# Antibody Fv edits against a Fluviispira acyl carrier protein

An asparagine on one helix of the target, the acyl carrier protein from Fluviispira, lay where all three VH binding loops of the starting antibody met. Every structure and binding effect described here was predicted, and nothing was measured.

Target sequence: MENNYLINTVLNIFEKDITTEIYEEEIEWDSLNTISIMVLLSENFCINEKPENLEMLKKFKDLFEYFNTIAIKSINKL

Starting Fv: VH: EVKLVESGGDLVKPGGSLKLSCAASGFKRRNLFMSWVRQTPDKRLEWVATISSGGGSTYYPDSVKGRFTISRDNAKNTLYLQIDSLKSEDTAIYFCARHGAILTMAYWGQGTSVTVSS VL: DIVMTQSPATLSVTPGDRVSLSCRASQTVLRSLHWYQQKSHESPRLLIKFASTLESGIPSRFSGSGSGSDFTLSINSVEPEDVGVYYCQNDFVVPLTFGGGTKLEIK

Predicted structure:
């Protein structure tokens, strides 16, 4: 928990905390949280993701895996 | 319209304890990350704690871990910092900061002054 | 811990000058680097987020650049009200760390 600052930064956009239940929780995408995720991806990772690709992520565990993959790729590119 | 007001700073002796508070008002989004950042007399800024939206995760640097406890009461829109085992190096102005949704310390209070003096 | 190193420590300028303030991280922070301004007797104020994005309400004379470990804050035409201390901040990993600051002053 303490070492996963990135995951908690993603959850902040949804005003949620990490819990054991969050992984299986379905994401309720709206325009505000979709845009916020797009801005985070663009600003921090230089990734211009399409909203429809984000909205295909159904559960928070899918979103966390997406971000973990991007973080690994971004570090390896350096 | 948004406002963060710290309180509870005082002159205390080494080994003492203090509880700081930060009242938040005027924010549309209620439960975002909040932090405490202190500024020492030499004007350096030091992050000392962050708490997640619902309080489920807390983060501290090693310099304060075990002595400082960040907490929040979202019903009261209030952030707290319990400071135990105070040392002279804890002398600082303590700022409350509220993060934006995309994780920057976007809003800062005016600070509350803590002086640890023997 | 990621150490943030700012240079110069003090920068003395004339109004109208173009200036650049440097911030270097000891490890990559990707673009999770923010700049704050603190004027005398005030709280810090967010200027630039994610290396280059201007915070709402900040004058357009401020800009930021860089990624990874080398970052620059630029002011294209310094105004007298820009006097203060400028801090960069790592937001990539805990502990969150600030640079030591660059004091901007008018000659």
């Amino acid at each position: 928990m303490e070492n996963n600052y990135l995951i908690n930064t993603v959850l902040n956009i949804f005003e949620k905390d990490i819990t054991t239940e969050i992984y299986e929780e379905e994401i309720e995408w709206d325009s505000l949280n979709t845009i916020s995720i797009m801005v985070l991806l663009s600003e921090n990772f230089c990734i211009n993701e399409k909203p429809e690709n984000l909205e295909m992520l159904k559960k928070f565990k899918d979103l966390f895996e997406y971000f973990n993959t991007i973080a690994i790729k971004s570090i390896n590119k350096l | 319209e948004v406002k963060l007001v710290e309180s509870g700073g005082d002159l205390v002796k080494p080994g003492g304890s203090l509880k700081l508070s930060c009242a938040a008002s005027g924010f549309k989004r209620r439960n975002l990350f909040m932090s405490w950042v202190r500024q020492t007399p030499d004007k350096r800024l030091e992050w000392v704690a962050t708490i997640s939206s619902g309080g489920g995760s807390t983060y501290y640097p090693d310099s304060v871990k075990g002595r400082f406890t960040i907490s929040r009461d979202n019903a009261k829109n209030t952030l707290y910092l319990q400071i135990d085992s105070l040392k002279s190096e804890d002398t600082a102005i303590y700022f409350c900061a509220r993060h934006g949704a995309i994780l920057t310390m976007a809003y800062w209070g005016q600070g509350t002054s803590v002086t640890v003096s023997s | 811990d990621i150490v943030m190193t700012q240079s110069p420590a003090t920068l003395s300028v004339t109004p109208g000058d173009r200036v650049s303030l440097s911030c270097r991280a000891s490890q990559t922070v990707l673009r999770s680097l923010h700049w704050y301004q603190q004027k005398s007797h005030e709280s810090p104020r967010l200027l630039i987020k994610f290396a280059s994005t201007l915070e709402s309400g900040i004058p357009s004379r401020f800009s930021g650049s860089g990624s990874g470990s080398d970052f620059t804050l630029s002011i294209n035409s310094v105004e007298p009200e820009d006097v203060g201390v400028y801090y960069c901040q790592n937001d990539f990993v805990v502990p969150l760390t600030f640079g030591g600051g660059t004091k901007l002053e008018i000659k």

Numbering runs sequentially along each chain. Antibody residues are marked VH or VL, and the others belong to the target. Each mutant was compared with the parent, the best design up to that point.

1. Changing VH arginine 30 to lysine and VL phenylalanine 50 to aspartate was predicted to be very harmful. The mutant could not be placed reliably on the target. VH Arg30 had only grazed Glu15, but VL Phe50 had rested against Leu40, Glu43 and Asn44. Aspartate plausibly removed that cover and brought like charges together.

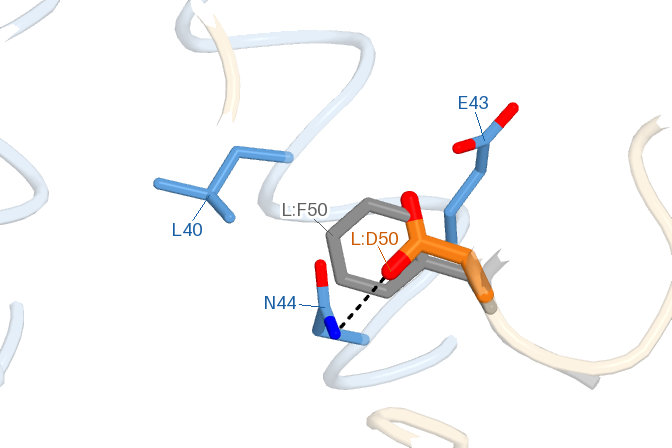
VL phenylalanine 50 to aspartate near Leu40, Glu43 and Asn44, with the old side chain gray, the new one orange and target residues blue. Only one of the repeated predictions is pictured each time, with dashes for its possible hydrogen bonds; the text follows the consensus of the predictions, so the two can differ.

2. VH glycine 54 to proline, VH leucine 103 to proline and VL aspartate 91 to glycine gave a mutant inferior by the score. Both prolines touched the target, but VH Pro54, lacking an amide hydrogen, lost the backbone hydrogen bond to Asp17. VL Gly91 gave up the bond to Tyr5. Either loss may have mattered.

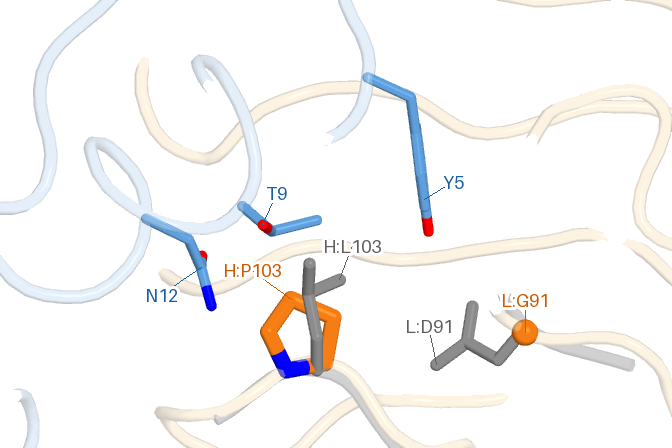
VH leucine 103 to proline and VL aspartate 91 to glycine, with Tyr5, Thr9 and Asn12.

3. Together, VH asparagine 31 to histidine and VH leucine 103 to methionine were predicted to be helpful, and this mutant became the parent. VH His31 stayed at the fringe near Glu15, while VH Met103 lay against Thr9 as leucine had. Flexible methionine may have fitted better, but the contacts did not explain the gain.

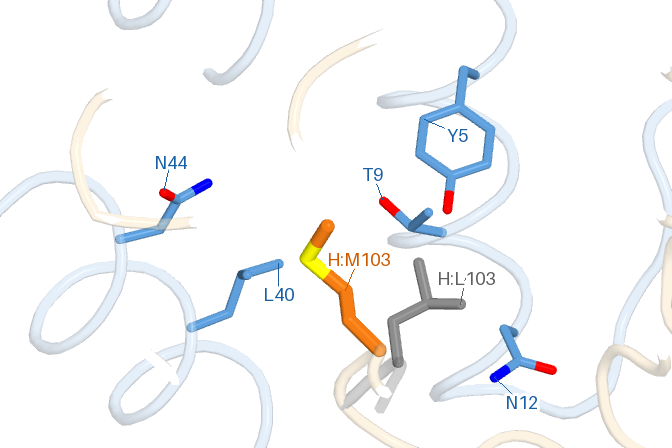
VH leucine 103 to methionine among Tyr5, Thr9, Asn12, Leu40 and Asn44.

4. VH serine 52 to phenylalanine, VH glycine 54 to serine and VL arginine 31 to isoleucine were far inferior by the score. No dependable complex emerged. VH Ser52 had hydrogen-bonded to Asp17, and VL Arg31 to the Glu43 backbone. Their nonpolar replacements could offer neither bond.

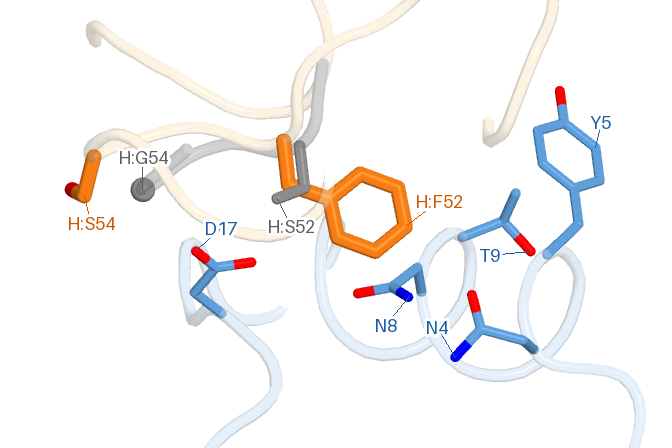
VH serine 52 to phenylalanine and glycine 54 to serine, overlaid on the parent's pose near Asn8 and Asp17.

5. The pairing of VL valine 29 to arginine with VL phenylalanine 92 to tyrosine was predicted to be harmful. VL Arg29 reached Lys77 and Leu78, but VL Tyr92 lost phenylalanine's contact with Ile75, and VL Leu30 left Phe45 and Ser74. The added polarity may have unsettled this largely hydrophobic patch.

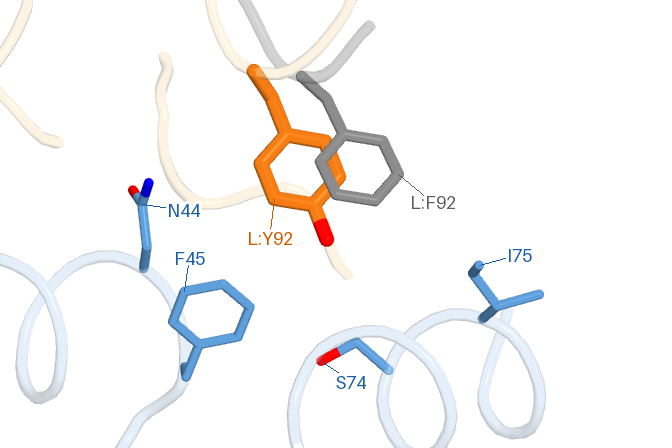
VL phenylalanine 92 to tyrosine, with Asn44, Phe45, Ser74 and Ile75.

6. VH glycine 55 to leucine, VL phenylalanine 92 to glutamate and VL leucine 96 to tyrosine were predicted to do great harm. The binding position became uncertain. The original residues had met Asp17, Ile75 and Tyr5, respectively. A charge beside Ile75 was a plausible liability, as was extra bulk at the other two sites.

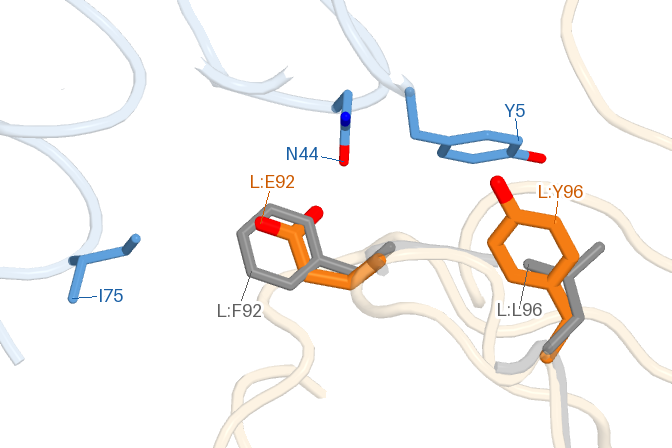
VL phenylalanine 92 to glutamate and leucine 96 to tyrosine, overlaid on the parent's pose with Tyr5, Asn44 and Ile75.

7. A mutant with VH arginine 30 to lysine, histidine 31 to asparagine and phenylalanine 33 to tryptophan was much inferior by the score. It found no convincing placement. In the parent, VH Arg30 formed a salt bridge with Glu15, and VH Phe33 lay along Asn8, Thr9 and Asn12. Tryptophan may have been too large there, although the lysine was also suspect, having appeared in mutant 1.

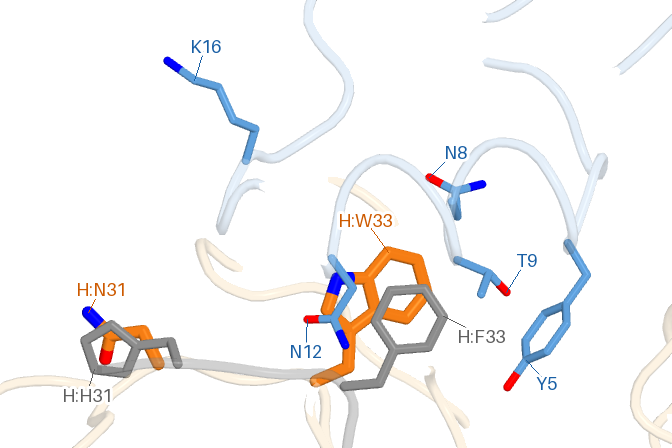
VH phenylalanine 33 to tryptophan and histidine 31 to asparagine, with Asn8, Thr9, Asn12 and Lys16.

8. VH glycine 100 to aspartate with VL threonine 28 to serine was predicted to be strongly harmful. VH Asp100 kept the backbone bond to Asn12, but the smaller VL Ser28 only brushed Leu78, and VH Ile102 left Ser36. These modest shifts did not account for so large a drop.

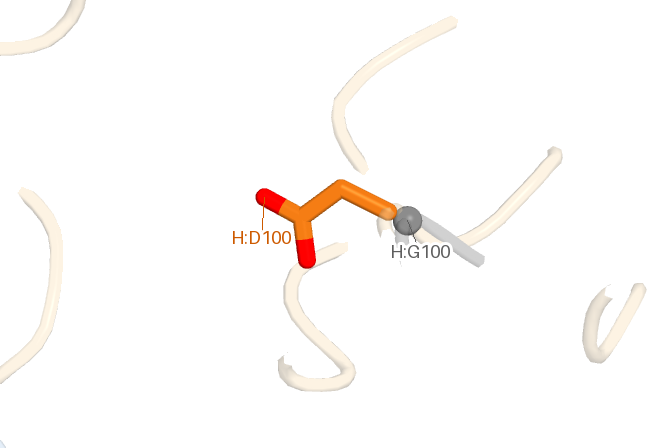
VH glycine 100 to aspartate, with no target residue near enough to draw.

9. By the score, VH histidine 99 to aspartate plus VL phenylalanine 92 to tryptophan was greatly inferior. The larger VL ring traded Ile75 for Phe45. VH residue 99 hardly met the target in either form, yet neighbouring VH Gly100 and Ala101 lost their backbone bonds to Asn12, suggesting that the loop had shifted.

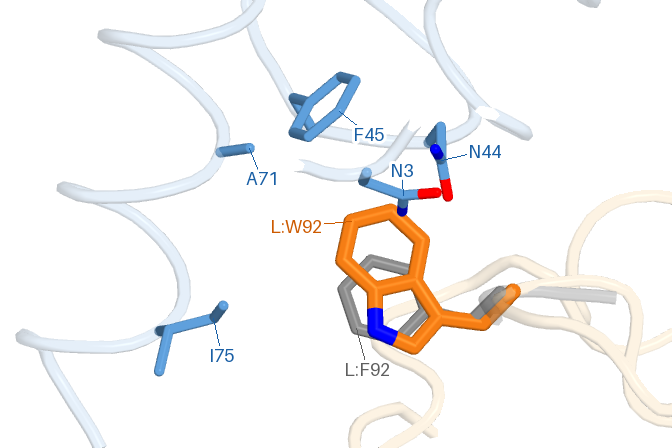
VL phenylalanine 92 to tryptophan, with Phe45, Ala71 and Ile75.

10. VL leucine 30 to isoleucine and VL aspartate 91 to asparagine were jointly predicted to be helpful, making a new parent. VL Ile30 kept Phe45 and Ser74 and added Asn44, while VH Met103 gained Leu40. VL Asn91 preserved the hydrogen bond to Tyr5 without a negative charge, which may have suited this acidic target.

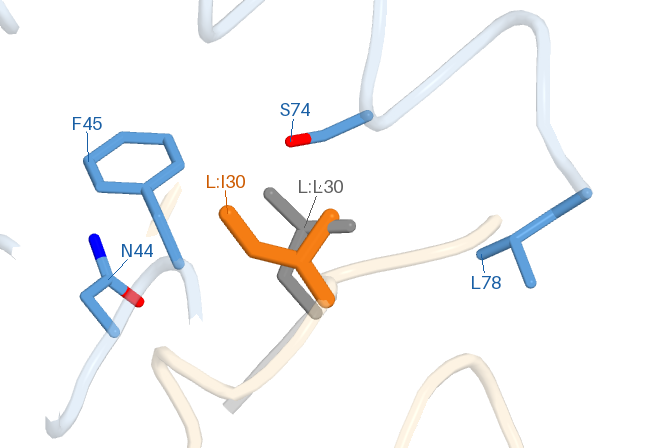
VL leucine 30 to isoleucine, with Asn44, Phe45, Ser74 and Leu78.

11. Combining VH glycine 55 to glutamate, VL arginine 31 to lysine and VL threonine 53 to isoleucine was predicted to be severely harmful. The model gave no trustworthy arrangement. Glutamate put an acid where the VH backbone had bonded to Asp17, possibly repelling it. Both replaced VL residues had hydrogen-bonded to Glu43, which isoleucine's side chain could not do.

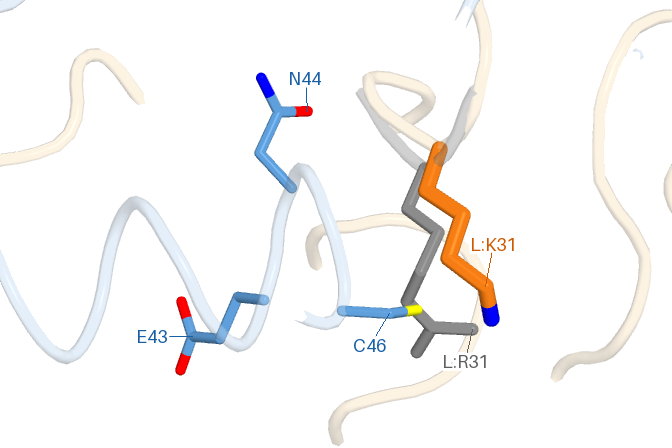
VL arginine 31 to lysine beside Glu43, Asn44 and Cys46.

12. VL valine 93 to asparagine and valine 94 to leucine left the mutant inferior by the score. VL Leu94 still lay against Tyr5, and VL Asn93 merely skimmed Glu2. Farther away, VH Arg29 lost a salt bridge to Glu15 and VH Ser53 a backbone bond to Asp17, so the cost may have been indirect.

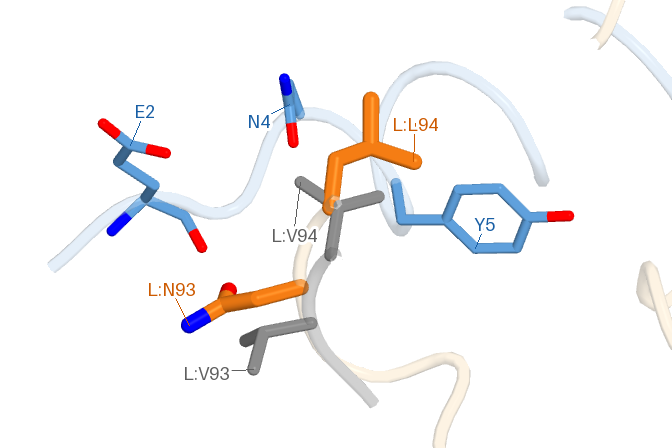
VL valine 94 to leucine and valine 93 to asparagine, with Glu2, Asn4 and Tyr5.

13. VH serine 53 to proline, glycine 54 to lysine and glycine 100 to serine were superior by the score and were carried forward. VH Pro53 exchanged hydrogen bonds to Asn12 and Asp17 for close contact with Glu15 and Lys16. VH Lys54 kept the backbone bond to Asp17 and also lay against it, while VH Ser100 retained the bond to Asn12. A stiffer loop or positive charge near the acids could have helped, but no edit was tested alone.

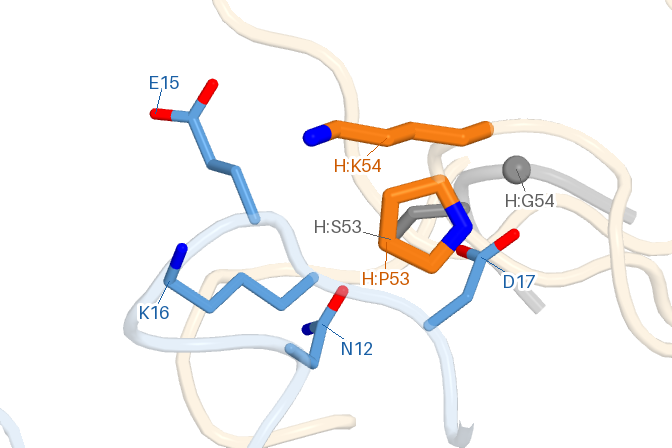
VH serine 53 to proline and glycine 54 to lysine, with Asn12, Glu15, Lys16 and Asp17.

14. VH serine 52 to lysine with VH alanine 101 to threonine was predicted to be highly harmful. No reliable binding mode remained. These small residues had bonded to Asp17 and, through the backbone, Asn12. Larger side chains may have blocked that close approach, despite lysine's complementary charge.

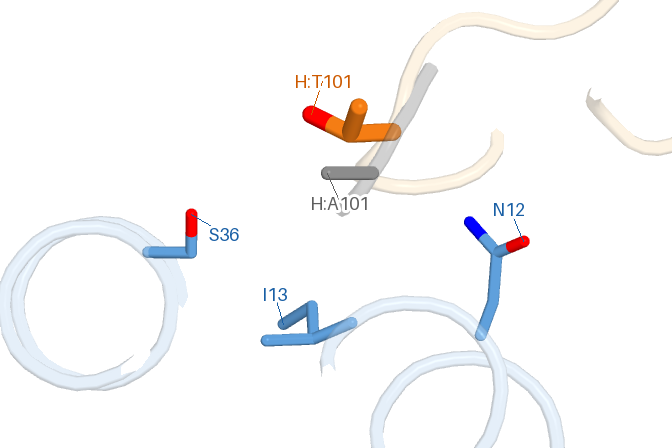
VH alanine 101 to threonine near Asn12, Ile13 and Ser36.

15. VH histidine 31 to asparagine, VH phenylalanine 33 to alanine and VL valine 94 to leucine were predicted to be harmless but no improvement, so the parent stayed. The VH backbone bonds to Glu15 and Asn12 survived, as did the VL contact with Tyr5. Removing the ring cost contact with Asn8 and Asn12, perhaps offset by new contacts from VH Tyr59 and Pro53.

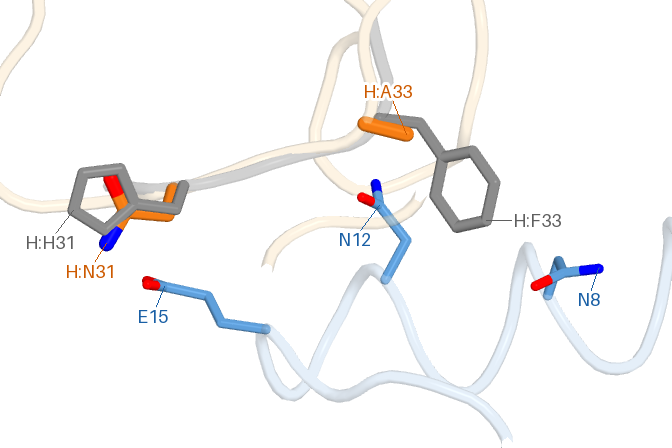
VH phenylalanine 33 to alanine and histidine 31 to asparagine, with Asn8, Asn12 and Glu15.

16. With VL serine 32 to threonine and proline 95 to lysine, the mutant was far inferior by the score. VL Ser32 had bonded to Asn44 through backbone and side chain, whereas threonine lost both bonds and met Tyr5 instead. VL residue 95 made no lasting contact in either form, though losing proline may have reshaped its loop.

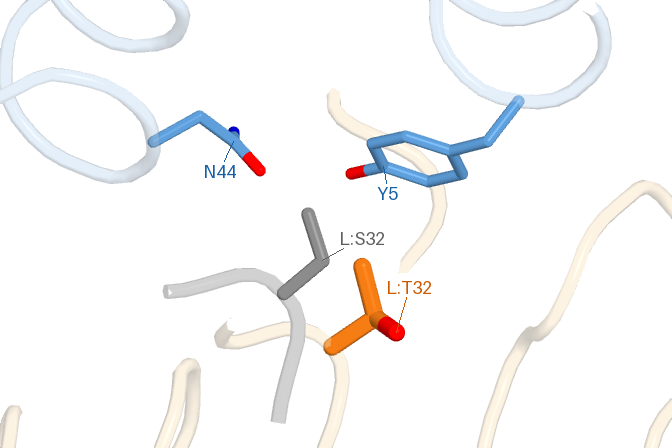
VL serine 32 to threonine, with Tyr5 and Asn44.

17. VH glycine 55 to asparagine, VH tyrosine 59 to asparagine and VL threonine 53 to arginine were predicted to be harmful. VL Arg53 gained a salt bridge to Glu43. However, VH Asn55 lost the backbone bond to Asp17, and the shorter VH Asn59 lost tyrosine's bond to Asn8. The losses apparently outweighed the gain.

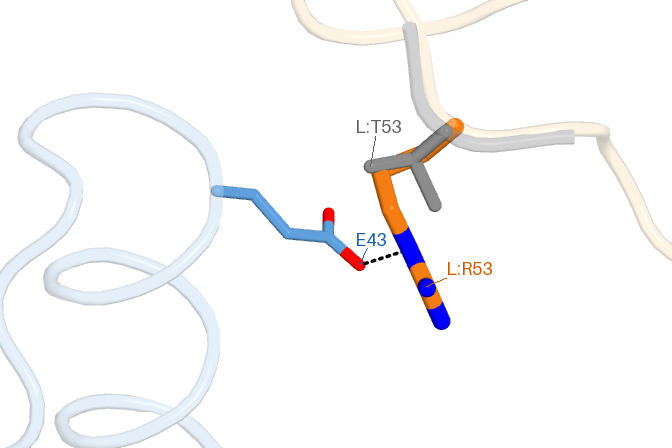
VL threonine 53 to arginine beside Glu43.

18. Changing VH isoleucine 102 to aspartate and VL leucine 96 to phenylalanine was predicted to be very harmful. The complex could not be modelled with confidence. VH Ile102 had covered Leu40, a poor partner for a charge, and a ring replacing VL Leu96 may have crowded Tyr5.

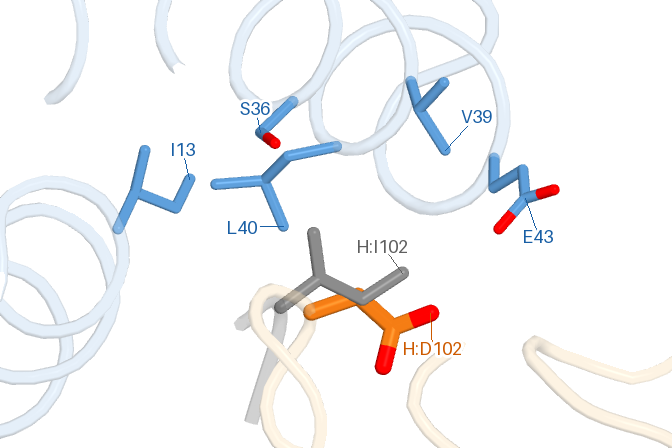
VH isoleucine 102 to aspartate, with Ile13, Ser36, Val39, Leu40 and Glu43.

Mutant 13 was the best design overall, far superior to the start by the score and with a confidently predicted interface. It carried VH His31, Pro53, Lys54, Ser100 and Met103, and VL Ile30 and Asn91.

Final Fv: VH: EVKLVESGGDLVKPGGSLKLSCAASGFKRRHLFMSWVRQTPDKRLEWVATISPKGGSTYYPDSVKGRFTISRDNAKNTLYLQIDSLKSEDTAIYFCARHSAIMTMAYWGQGTSVTVSS VL: DIVMTQSPATLSVTPGDRVSLSCRASQTVIRSLHWYQQKSHESPRLLIKFASTLESGIPSRFSGSGSGSDFTLSINSVEPEDVGVYYCQNNFVVPLTFGGGTKLEIK

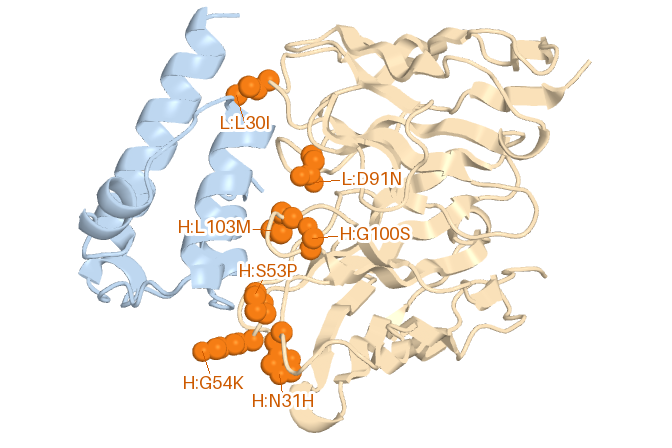
The final complex, with the target pale blue, the antibody pale orange and side chains that differ from the start as orange spheres.

The predictions favored close backbone contact with Asn12, from VH 33, 100 and 101, and with Asp17, from VH 54 to 56. Small residues suited VH Ser52, Gly55 and Ala101, while VH 54 accepted lysine. Hydrophobic side chains were favored at VH Ile102 and VL Phe50 over Leu40, VL Ile30 and Phe92 by Ile75, and VH Met103 and VL Leu96 by Tyr5. Hydrogen bonds from VH Tyr59 to Asn8, VL Arg31 to Glu43, VL Ser32 to Asn44 and VL Asn91 to Tyr5 completed the interface, with VH Arg30 pairing with Glu15.

The predictions argued against new acidic residues, replacing VH Gly55 or VL Phe92, and enlarging VH Ser52 or VL Leu96. Because edits always came in groups, these preferences remained inferences at any single position.